The target is a putative Se/S carrier protein-like domain-containing protein from Clostridiaceae, and the sequence used here may be just one domain of it.

Target sequence: MKGYYIITFINTYEAMKAEKEIINNNINAIVMPTPTYITKSCGISLKIEVDDYEKLSKLIDEKSFSFKNIYLKEEEGFSVIV

Our starting point is a 76-residue minibinder: SEADRREFYRLIDEAEEKADFLAREGAALEWVDFVRRFLKAAIESAEETGEYKDLYGVLRQIVGELEDLVEAVLNQ

Computed backbone of the complex, before any changes:
Amino acid sequence: MKGYYIITFINTYEAMKAEKEIINNNINAIVMPTPTYITKSCGISLKIEVDDYEKLSKLIDEKSFSFKNIYLKEEEGFSVIV
Amino acid sequence: SEADRREFYRLIDEAEEKADFLAREGAALEWVDFVRRFLKAAIESAEETGEYKDLYGVLRQIVGELEDLVEAVLNQ
């Protein structure tokens, strides 16, 4: 399984703003329910390909969008990045 | 269960009705588009896994957010 990033949000508005900013920076984002392996209290998430991490991390460092947490999912499990 | 699936689609329908109202009013169109794409993803996930109850929390949250916008439009 190829790794990917999951970004979680407090509400729909924050998720929408983040998606717009991410896509405007040429990063593919797929909106989806938060996977149950992260939390049983499902929320709104964006899925980001691992190949786009350098572009994504720049946006995170610049605080270009708001988010709750960012997770990295790999074959053996997941970890909290921020 | 069949009861879980019925409640899931009740929440979907409620969200879609509110989104349709906002679209007809020309309000929050980017948000409406985002919500519609999320609802499609939620349906696909629930149908693939059979785990409808896992999505109730987020769907209720979305319905509440949409209702707040509907009320704002009606009170303008």

The target's site has a helical side, with Thr12, Tyr13, Ala15, Met16 and the charged Glu19 and Lys20. Next to it, strands supply the hydrophobic Val31, Met32, Pro33 and Ile44, while loops add residues including Asn11, Thr36, Cys42 and Gly43. The binder faces this surface with its second and third helices.

All structures and binding outcomes here are computed predictions, not measurements. Each candidate makes substitutions in the parent sequence, meaning the best binder so far, and is compared with it.

Problem: Is predicted binding gained or reduced with Ala41 to Val plus Leu55 to Ile?

Solution: Reduced, so the parent sequence stays. On helix 2, Val41 rests against the target's Met32, which alanine only grazes. On helix 3, Ile55 meets the target's Pro33 just as leucine does. These contacts don't explain the decline, and we can't assign it to either substitution alone.

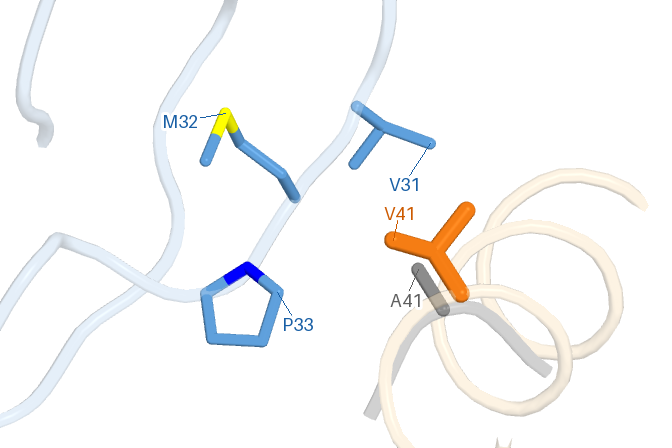
Ala41 to Val, with the old side chain in gray, the new one in orange, and target residues Val31, Met32 and Pro33 in blue. Here and below, any dashes link polar atoms that lie close in one sampled model; the text follows the consensus of the predictions, so the two can differ.

Problem: Would Ser45 to Val strengthen how the binder grips the target?

Solution: Yes, it is predicted to strengthen binding, and Val45 joins the parent sequence. Serine at this helix 2 position hardly reaches the target's Pro33. Valine settles against the ring, probably a better match for that nonpolar surface, and the binder's Ala41 also gains contact with the target's Met32.

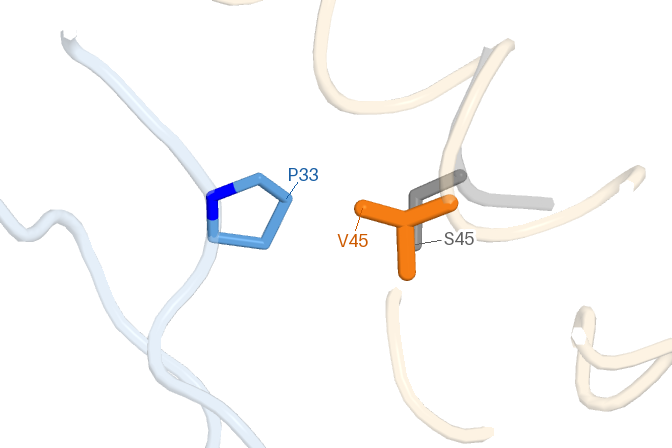
Ser45 to Val beside the target's Pro33.

Problem: True or false: the Phe34 to Glu candidate would outperform the parent sequence in binding the target.

Solution: False, it is predicted to underperform badly. Phe34 reaches from helix 2 in among the target's Thr12, Ala15, Met16, Glu19, Val31 and Ile44. With glutamate, the binder cannot be placed reliably. A negative charge likely suits neither this largely nonpolar pocket nor the neighboring Glu19.

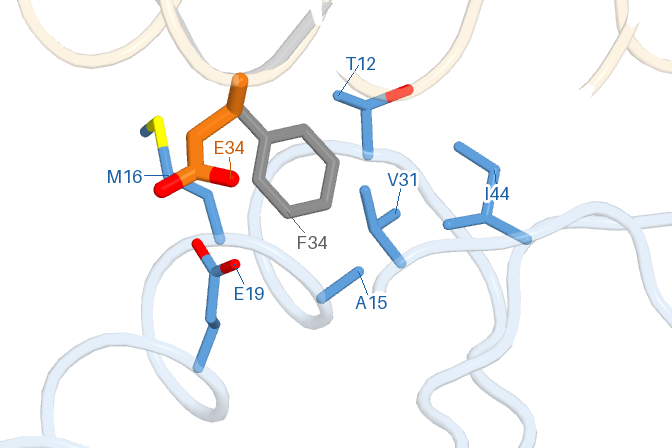
Phe34 to Glu, laid onto the parent's pose, with the target's Ala15, Met16, Glu19 and Val31.

Problem: How would Phe38 to Tyr change the interaction with the target?

Solution: It likely wouldn't change predicted binding, so Phe38 stays. From helix 2, either ring lies against the target's Val31, Met32, Pro33 and Ile44. Tyrosine adds a hydrogen bond to the target's Gly43 backbone, and binder Leu55 picks up target Cys42. However, binder Ala41 and Asp54 lose target Met32 and Thr36, respectively, which may cancel the gains.

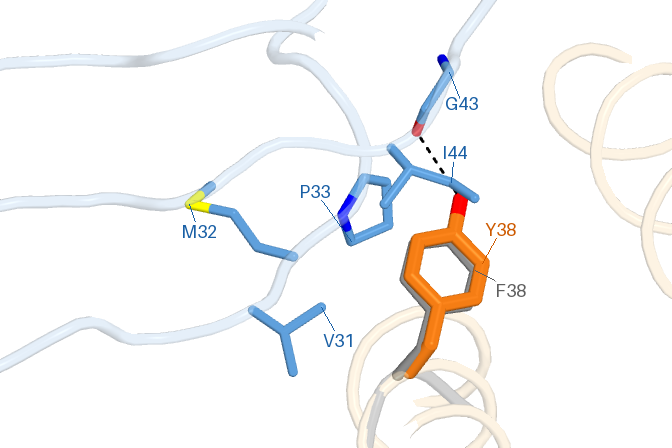
Phe38 to Tyr among the target's Val31, Met32, Pro33, Gly43 and Ile44.

Problem: Is computed binding gained or reduced with Leu55 to Val?

Solution: Reduced, and leucine stays. Both side chains touch the target's Pro33, so the contacts offer no clear cause. Valine, like the isoleucine tried earlier, branches close to the backbone, a shape that may fit this helical position less well.

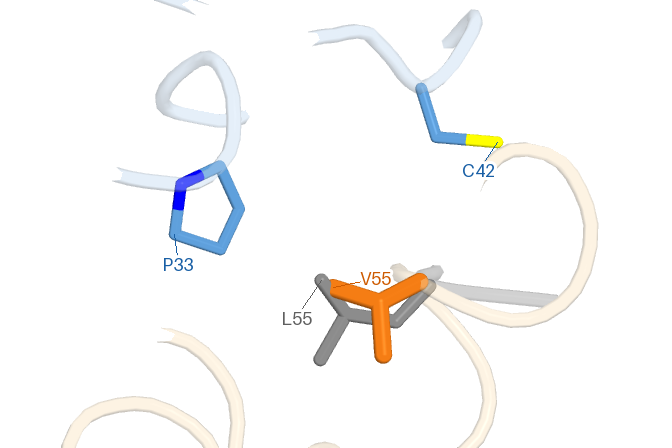
Leu55 to Val near the target's Pro33 and Cys42.

Problem: Would Phe34 to Tyr tighten the binder's grip?

Solution: No, the modelled grip is far weaker. Tyrosine keeps the target's Ala15, Met16, Glu19 and Val31 but loses Thr12 and Ile44, while binder Ala41 comes away from target Met32. The pocket seems to have little tolerance for even one added hydroxyl.

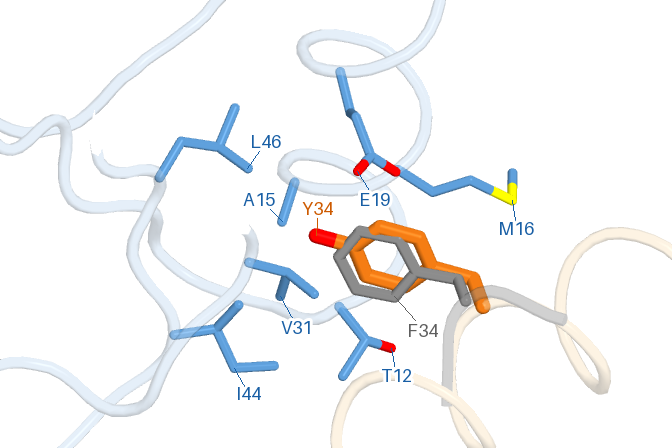
Phe34 to Tyr with target residues including Thr12, Met16, Val31 and Ile44.

Problem: True or false: Phe38 to Ile would bind better than the parent sequence.

Solution: False, the two roughly tie in the prediction, and Phe38 remains. Isoleucine keeps the target's Val31 and Ile44 but trades Met32 and Pro33 for Thr12. The binder's Trp31 and Glu65 gain hydrogen bonds to that threonine, while its Phe34 loses target Thr12 and Ile44, and its Ala41 loses target Met32. The interface appears to rearrange for no net benefit.

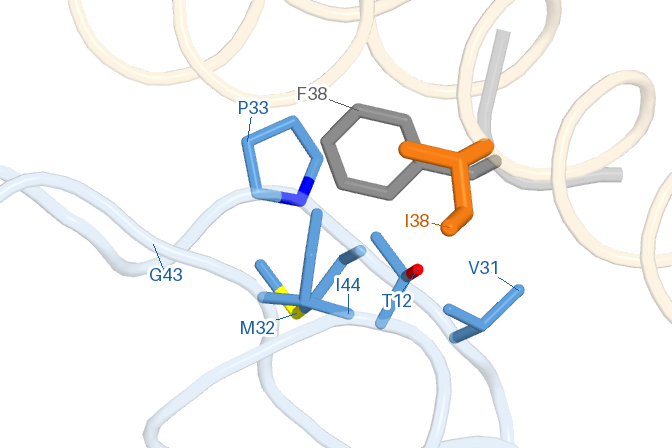
Phe38 to Ile with the target's Thr12, Val31, Met32, Pro33 and Ile44.

Problem: How would Trp31 to Arg together with Gln61 to Met change the interaction?

Solution: They are predicted to strengthen it, and both are carried forward. On helix 2, Arg31 preserves tryptophan's contacts with the target's Thr12, Tyr13 and Met16 and adds a hydrogen bond to Thr12. On helix 3, where glutamine only skims the surface, the flexible, nonpolar Met61 lies against the target's Asn11 and Ile44.

Target Thr12 also gains packing from the binder's Val35 and Ile62, and its backbone gains a hydrogen bond with binder Glu65, though binder Ala41 loses target Met32. A closer fit around Thr12 may explain the improvement, but neither substitution can take sole credit.

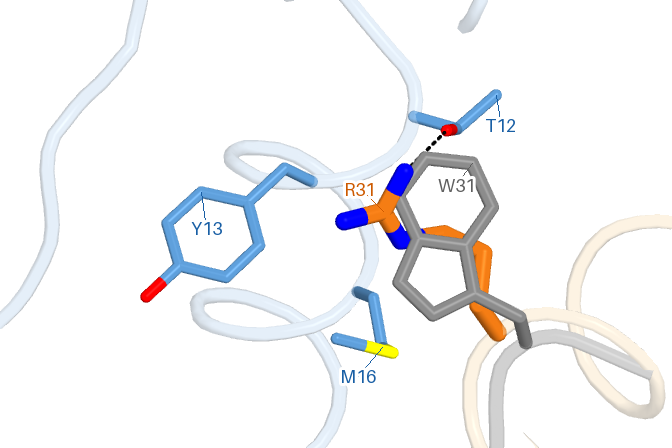
Trp31 to Arg beside the target's Thr12, Tyr13 and Met16.

Problem: Is predicted binding gained or reduced with Phe34 to Gln?

Solution: Greatly reduced. Without the ring between the target's helix and strands, no dependable bound arrangement emerges. Glutamine is neutral, which suggests that glutamate's trouble goes beyond charge to the loss of hydrophobic bulk.

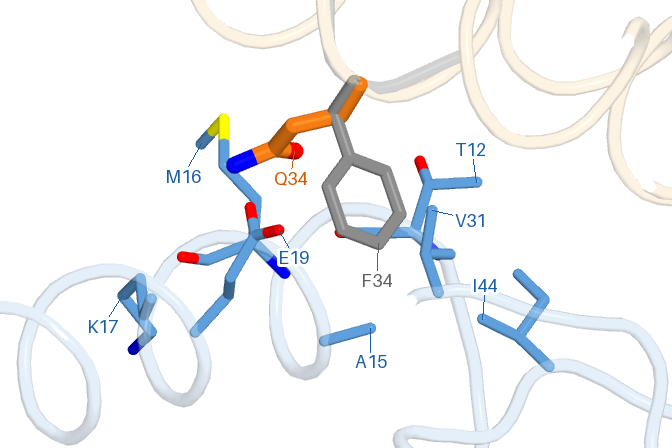
Phe34 to Gln, overlaid on the parent's pose, with the target's Ala15, Met16, Glu19 and Ile44.

Problem: Would Asp54 to Pro strengthen the binder's hold on the target?

Solution: Yes, the computed hold is stronger, and Pro54 enters the parent sequence. This helix 3 position still touches the target's Thr36, and its backbone now forms a hydrogen bond with the backbone of target Cys42. Proline's rigid ring may steady the chain in a suitable shape, apparently outweighing the lost contact between binder Ile62 and target Ile44.

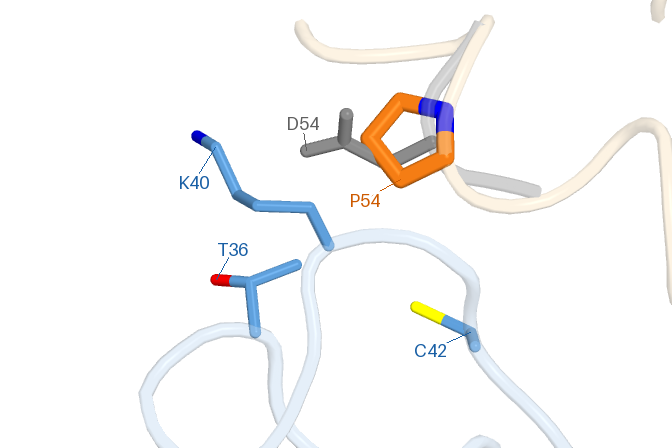
Asp54 to Pro near the target's Thr36, Lys40 and Cys42.

Problem: True or false: Glu30 to Arg would beat the parent sequence at binding.

Solution: False, they are expected to be about level, so Glu30 stays. The substitution, on helix 2, replaces a salt bridge to the target's Lys20 with two positive charges close together. That costs surprisingly little, perhaps because water screens these flexible side chains.

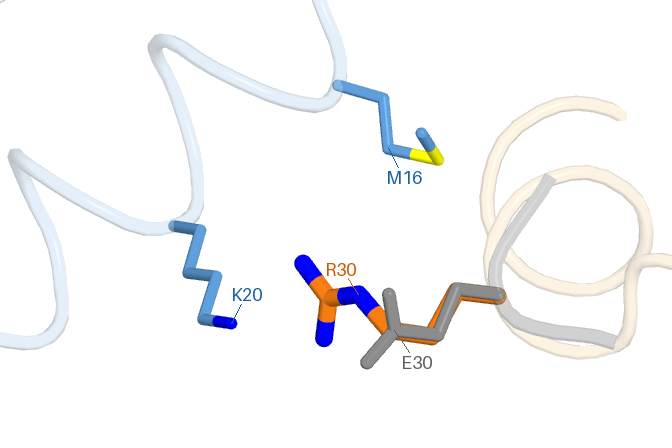
Glu30 to Arg with the target's Met16 and Lys20.

Problem: How would Phe34 to Tyr plus Val58 to Asn affect the interaction?

Solution: They would weaken it severely, according to the prediction. In the parent, Phe34 fills its pocket and Val58, on helix 3, covers the target's Cys42, Gly43 and Ile44. With both made more polar, the binder's placement becomes uncertain. Tyr34 is already damaging alone, so Asn58's share is unknown.

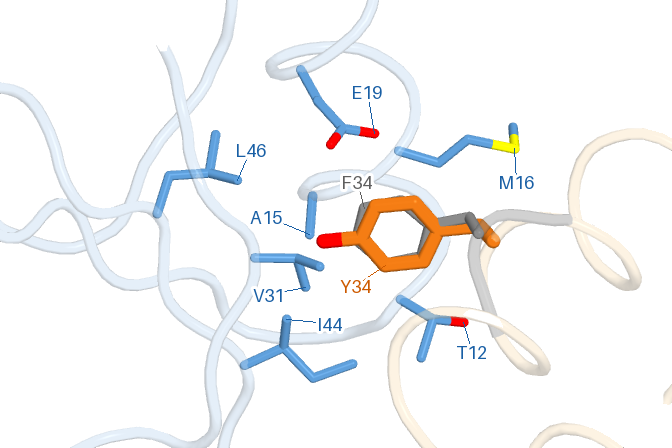
Phe34 to Tyr amid the target's Thr12, Ala15, Met16, Glu19 and Val31.

Problem: Is modelled binding gained or reduced with Val35 to Lys and Pro54 to His?

Solution: Reduced by a wide margin. On helix 2, Lys35 only brushes the target's Thr12, where valine sits snugly. His54 touches the target's Thr36 and Cys42 but lacks the backbone hydrogen bond. Binder Arg31 also loses target Thr12 and Tyr13, although binder Ala41 regains target Met32. With two regions disturbed, either substitution or both could be responsible.

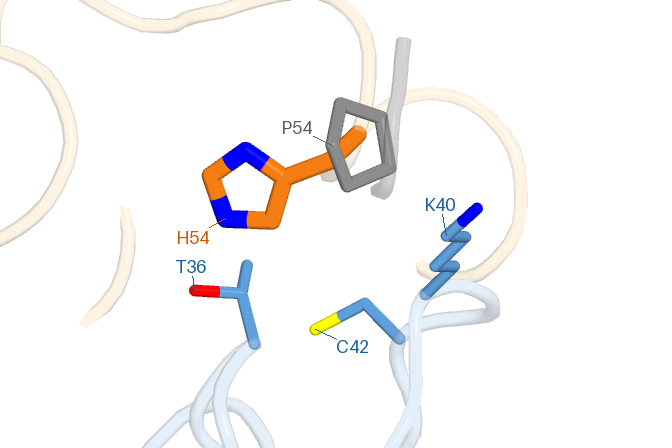
Pro54 to His beside the target's Thr36, Lys40 and Cys42.

Problem: Would Met61 to Glu give the binder a firmer grip?

Solution: No, it weakens the predicted grip. Glutamate gives up methionine's contacts with the target's Asn11 and Ile44 and only glances off Ile10. The original glutamine also makes little contact, so this spot seems to prefer a nonpolar chain.

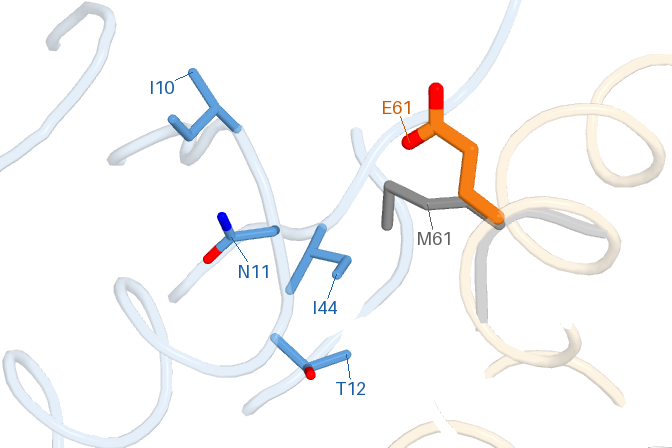
Met61 to Glu with the target's Ile10, Asn11, Thr12 and Ile44.

Problem: True or false: Phe38 to Ile would outperform a parent sequence that now includes Arg31, Pro54 and Met61.

Solution: False, this time it is predicted to fall far behind. Isoleucine again keeps the target's Val31 and Ile44 and loses Met32 and Pro33, but now without reaching Thr12. Binder Val45 leaves target Pro33, and binder Pro54 loses both target Thr36 and the hydrogen bond to Cys42. A new contact between binder Glu65 and target Asn11 doesn't compensate. The updated interface may depend more on the ring, a reminder that a substitution tolerated in one sequence can be costly in another.

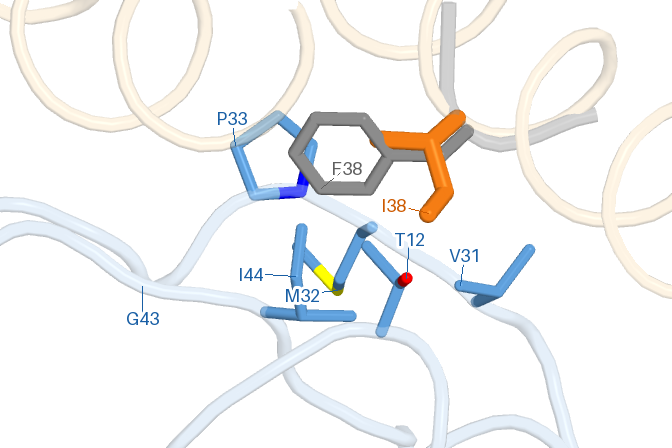
Phe38 to Ile near the target's Val31, Met32, Pro33 and Ile44.

Problem: How would Ala72 to Glu change the interaction with the target?

Solution: Little change is predicted, and alanine is retained. Neither side chain at this helix 3 position makes lasting contact with the target, so the new charge presumably has no partner there.

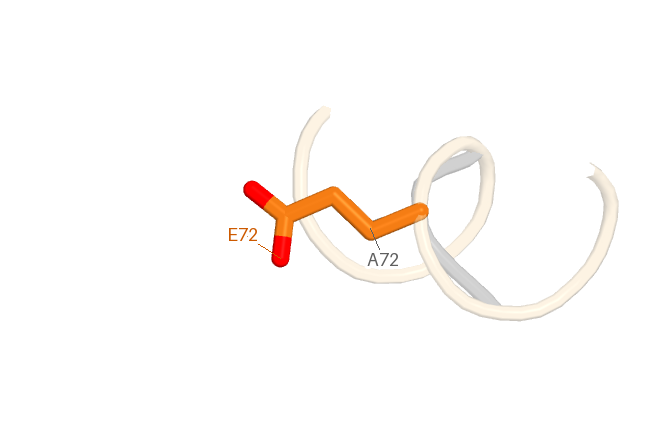
Ala72 to Glu, with no target residue close enough to draw.

Problem: Is expected binding gained or reduced with Val70 to Ile?

Solution: Neither; it's essentially unchanged, and valine stays. This helix 3 position also lacks a consistent target contact before and after, so a slightly larger side chain probably adds nothing to the interface.

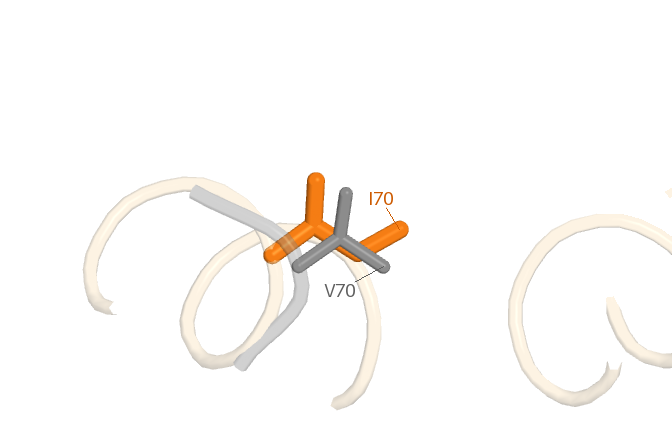
Val70 to Ile, with no target residue within drawing range.

Problem: Would Leu55 to Lys strengthen binding?

Solution: No, computed binding weakens. Leucine in this parent touches the target's Pro33 and Cys42, and so does lysine. The contacts alone don't explain the loss, but bringing a charge next to this nonpolar patch is a plausible cost.

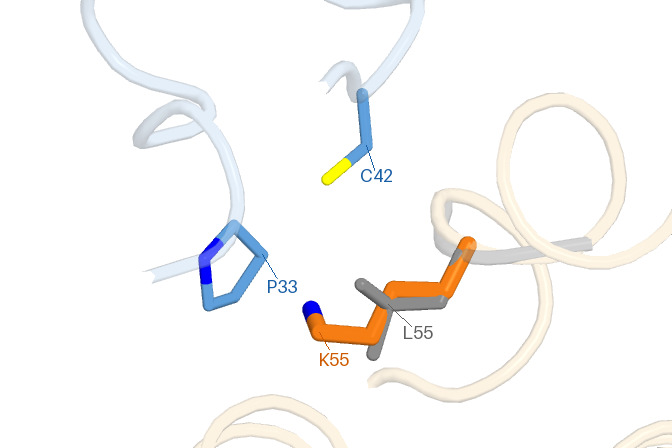
Leu55 to Lys beside the target's Pro33 and Cys42.

Problem: True or false: Phe34 to Ser with Arg37 to Tyr would bind better than the parent sequence.

Solution: False, the candidate is predicted to do far worse. Serine removes the pocket-filling ring, and tyrosine cannot reproduce the salt bridge from Arg37, on helix 2, to the target's Glu19. No trustworthy binding position is found. The other Phe34 results suggest that losing the ring could be enough, though Tyr37 is never tested alone.

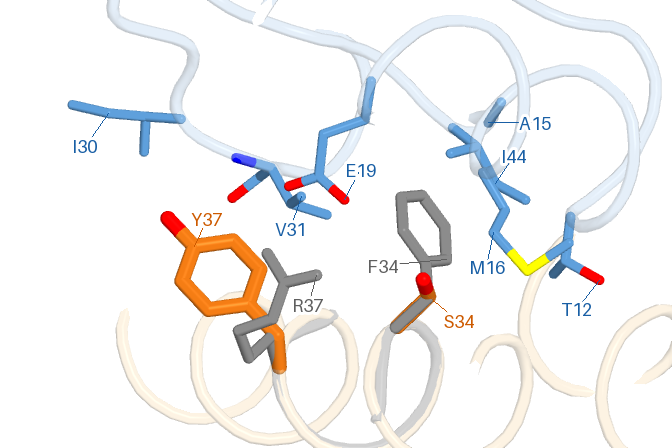
Phe34 to Ser and Arg37 to Tyr, laid onto the parent's pose, with the target's Met16, Glu19, Val31 and Ile44.

The best design overall carries Trp31 to Arg, Ser45 to Val, Asp54 to Pro and Gln61 to Met. It is predicted to bind far better than the starting design, with a confidently modelled interface.

Final sequence: SEADRREFYRLIDEAEEKADFLAREGAALERVDFVRRFLKAAIEVAEETGEYKPLYGVLRMIVGELEDLVEAVLNQ

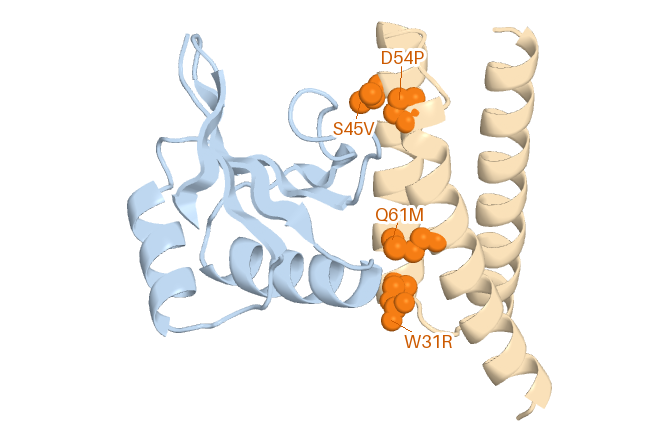
The whole final complex, with the target in pale blue, the binder in pale orange, and side chains that differ from the start as orange spheres.

Above all, the predictions favor two phenylalanines on the binder's helix 2: Phe34 between the target's helix and strands, and Phe38 on the strands themselves. Every replacement tried at 34 fares much worse, even tyrosine. Position 38 accepts tyrosine or isoleucine in an earlier parent, but isoleucine is very costly in the final one.

Around those rings, they favor nonpolar binder residues: Val45 and Leu55 against target Pro33, and Met61 against target Asn11 and Ile44, with Val58 also covering Ile44. Binder Pro54 is preferred at the target's loop, where it makes a backbone hydrogen bond to Cys42. The best design also surrounds target Thr12 with hydrogen bonds from Arg31 and Glu65 and packing from Val35 and Ile62, although their individual worth is untested, as is that of Arg37's salt bridge.

The substitutions tried at binder positions 30, 70 and 72 make little predicted difference. The ones to avoid are polar groups at 34, charges at 55 or 61, and a shorter, branched side chain in place of Leu55.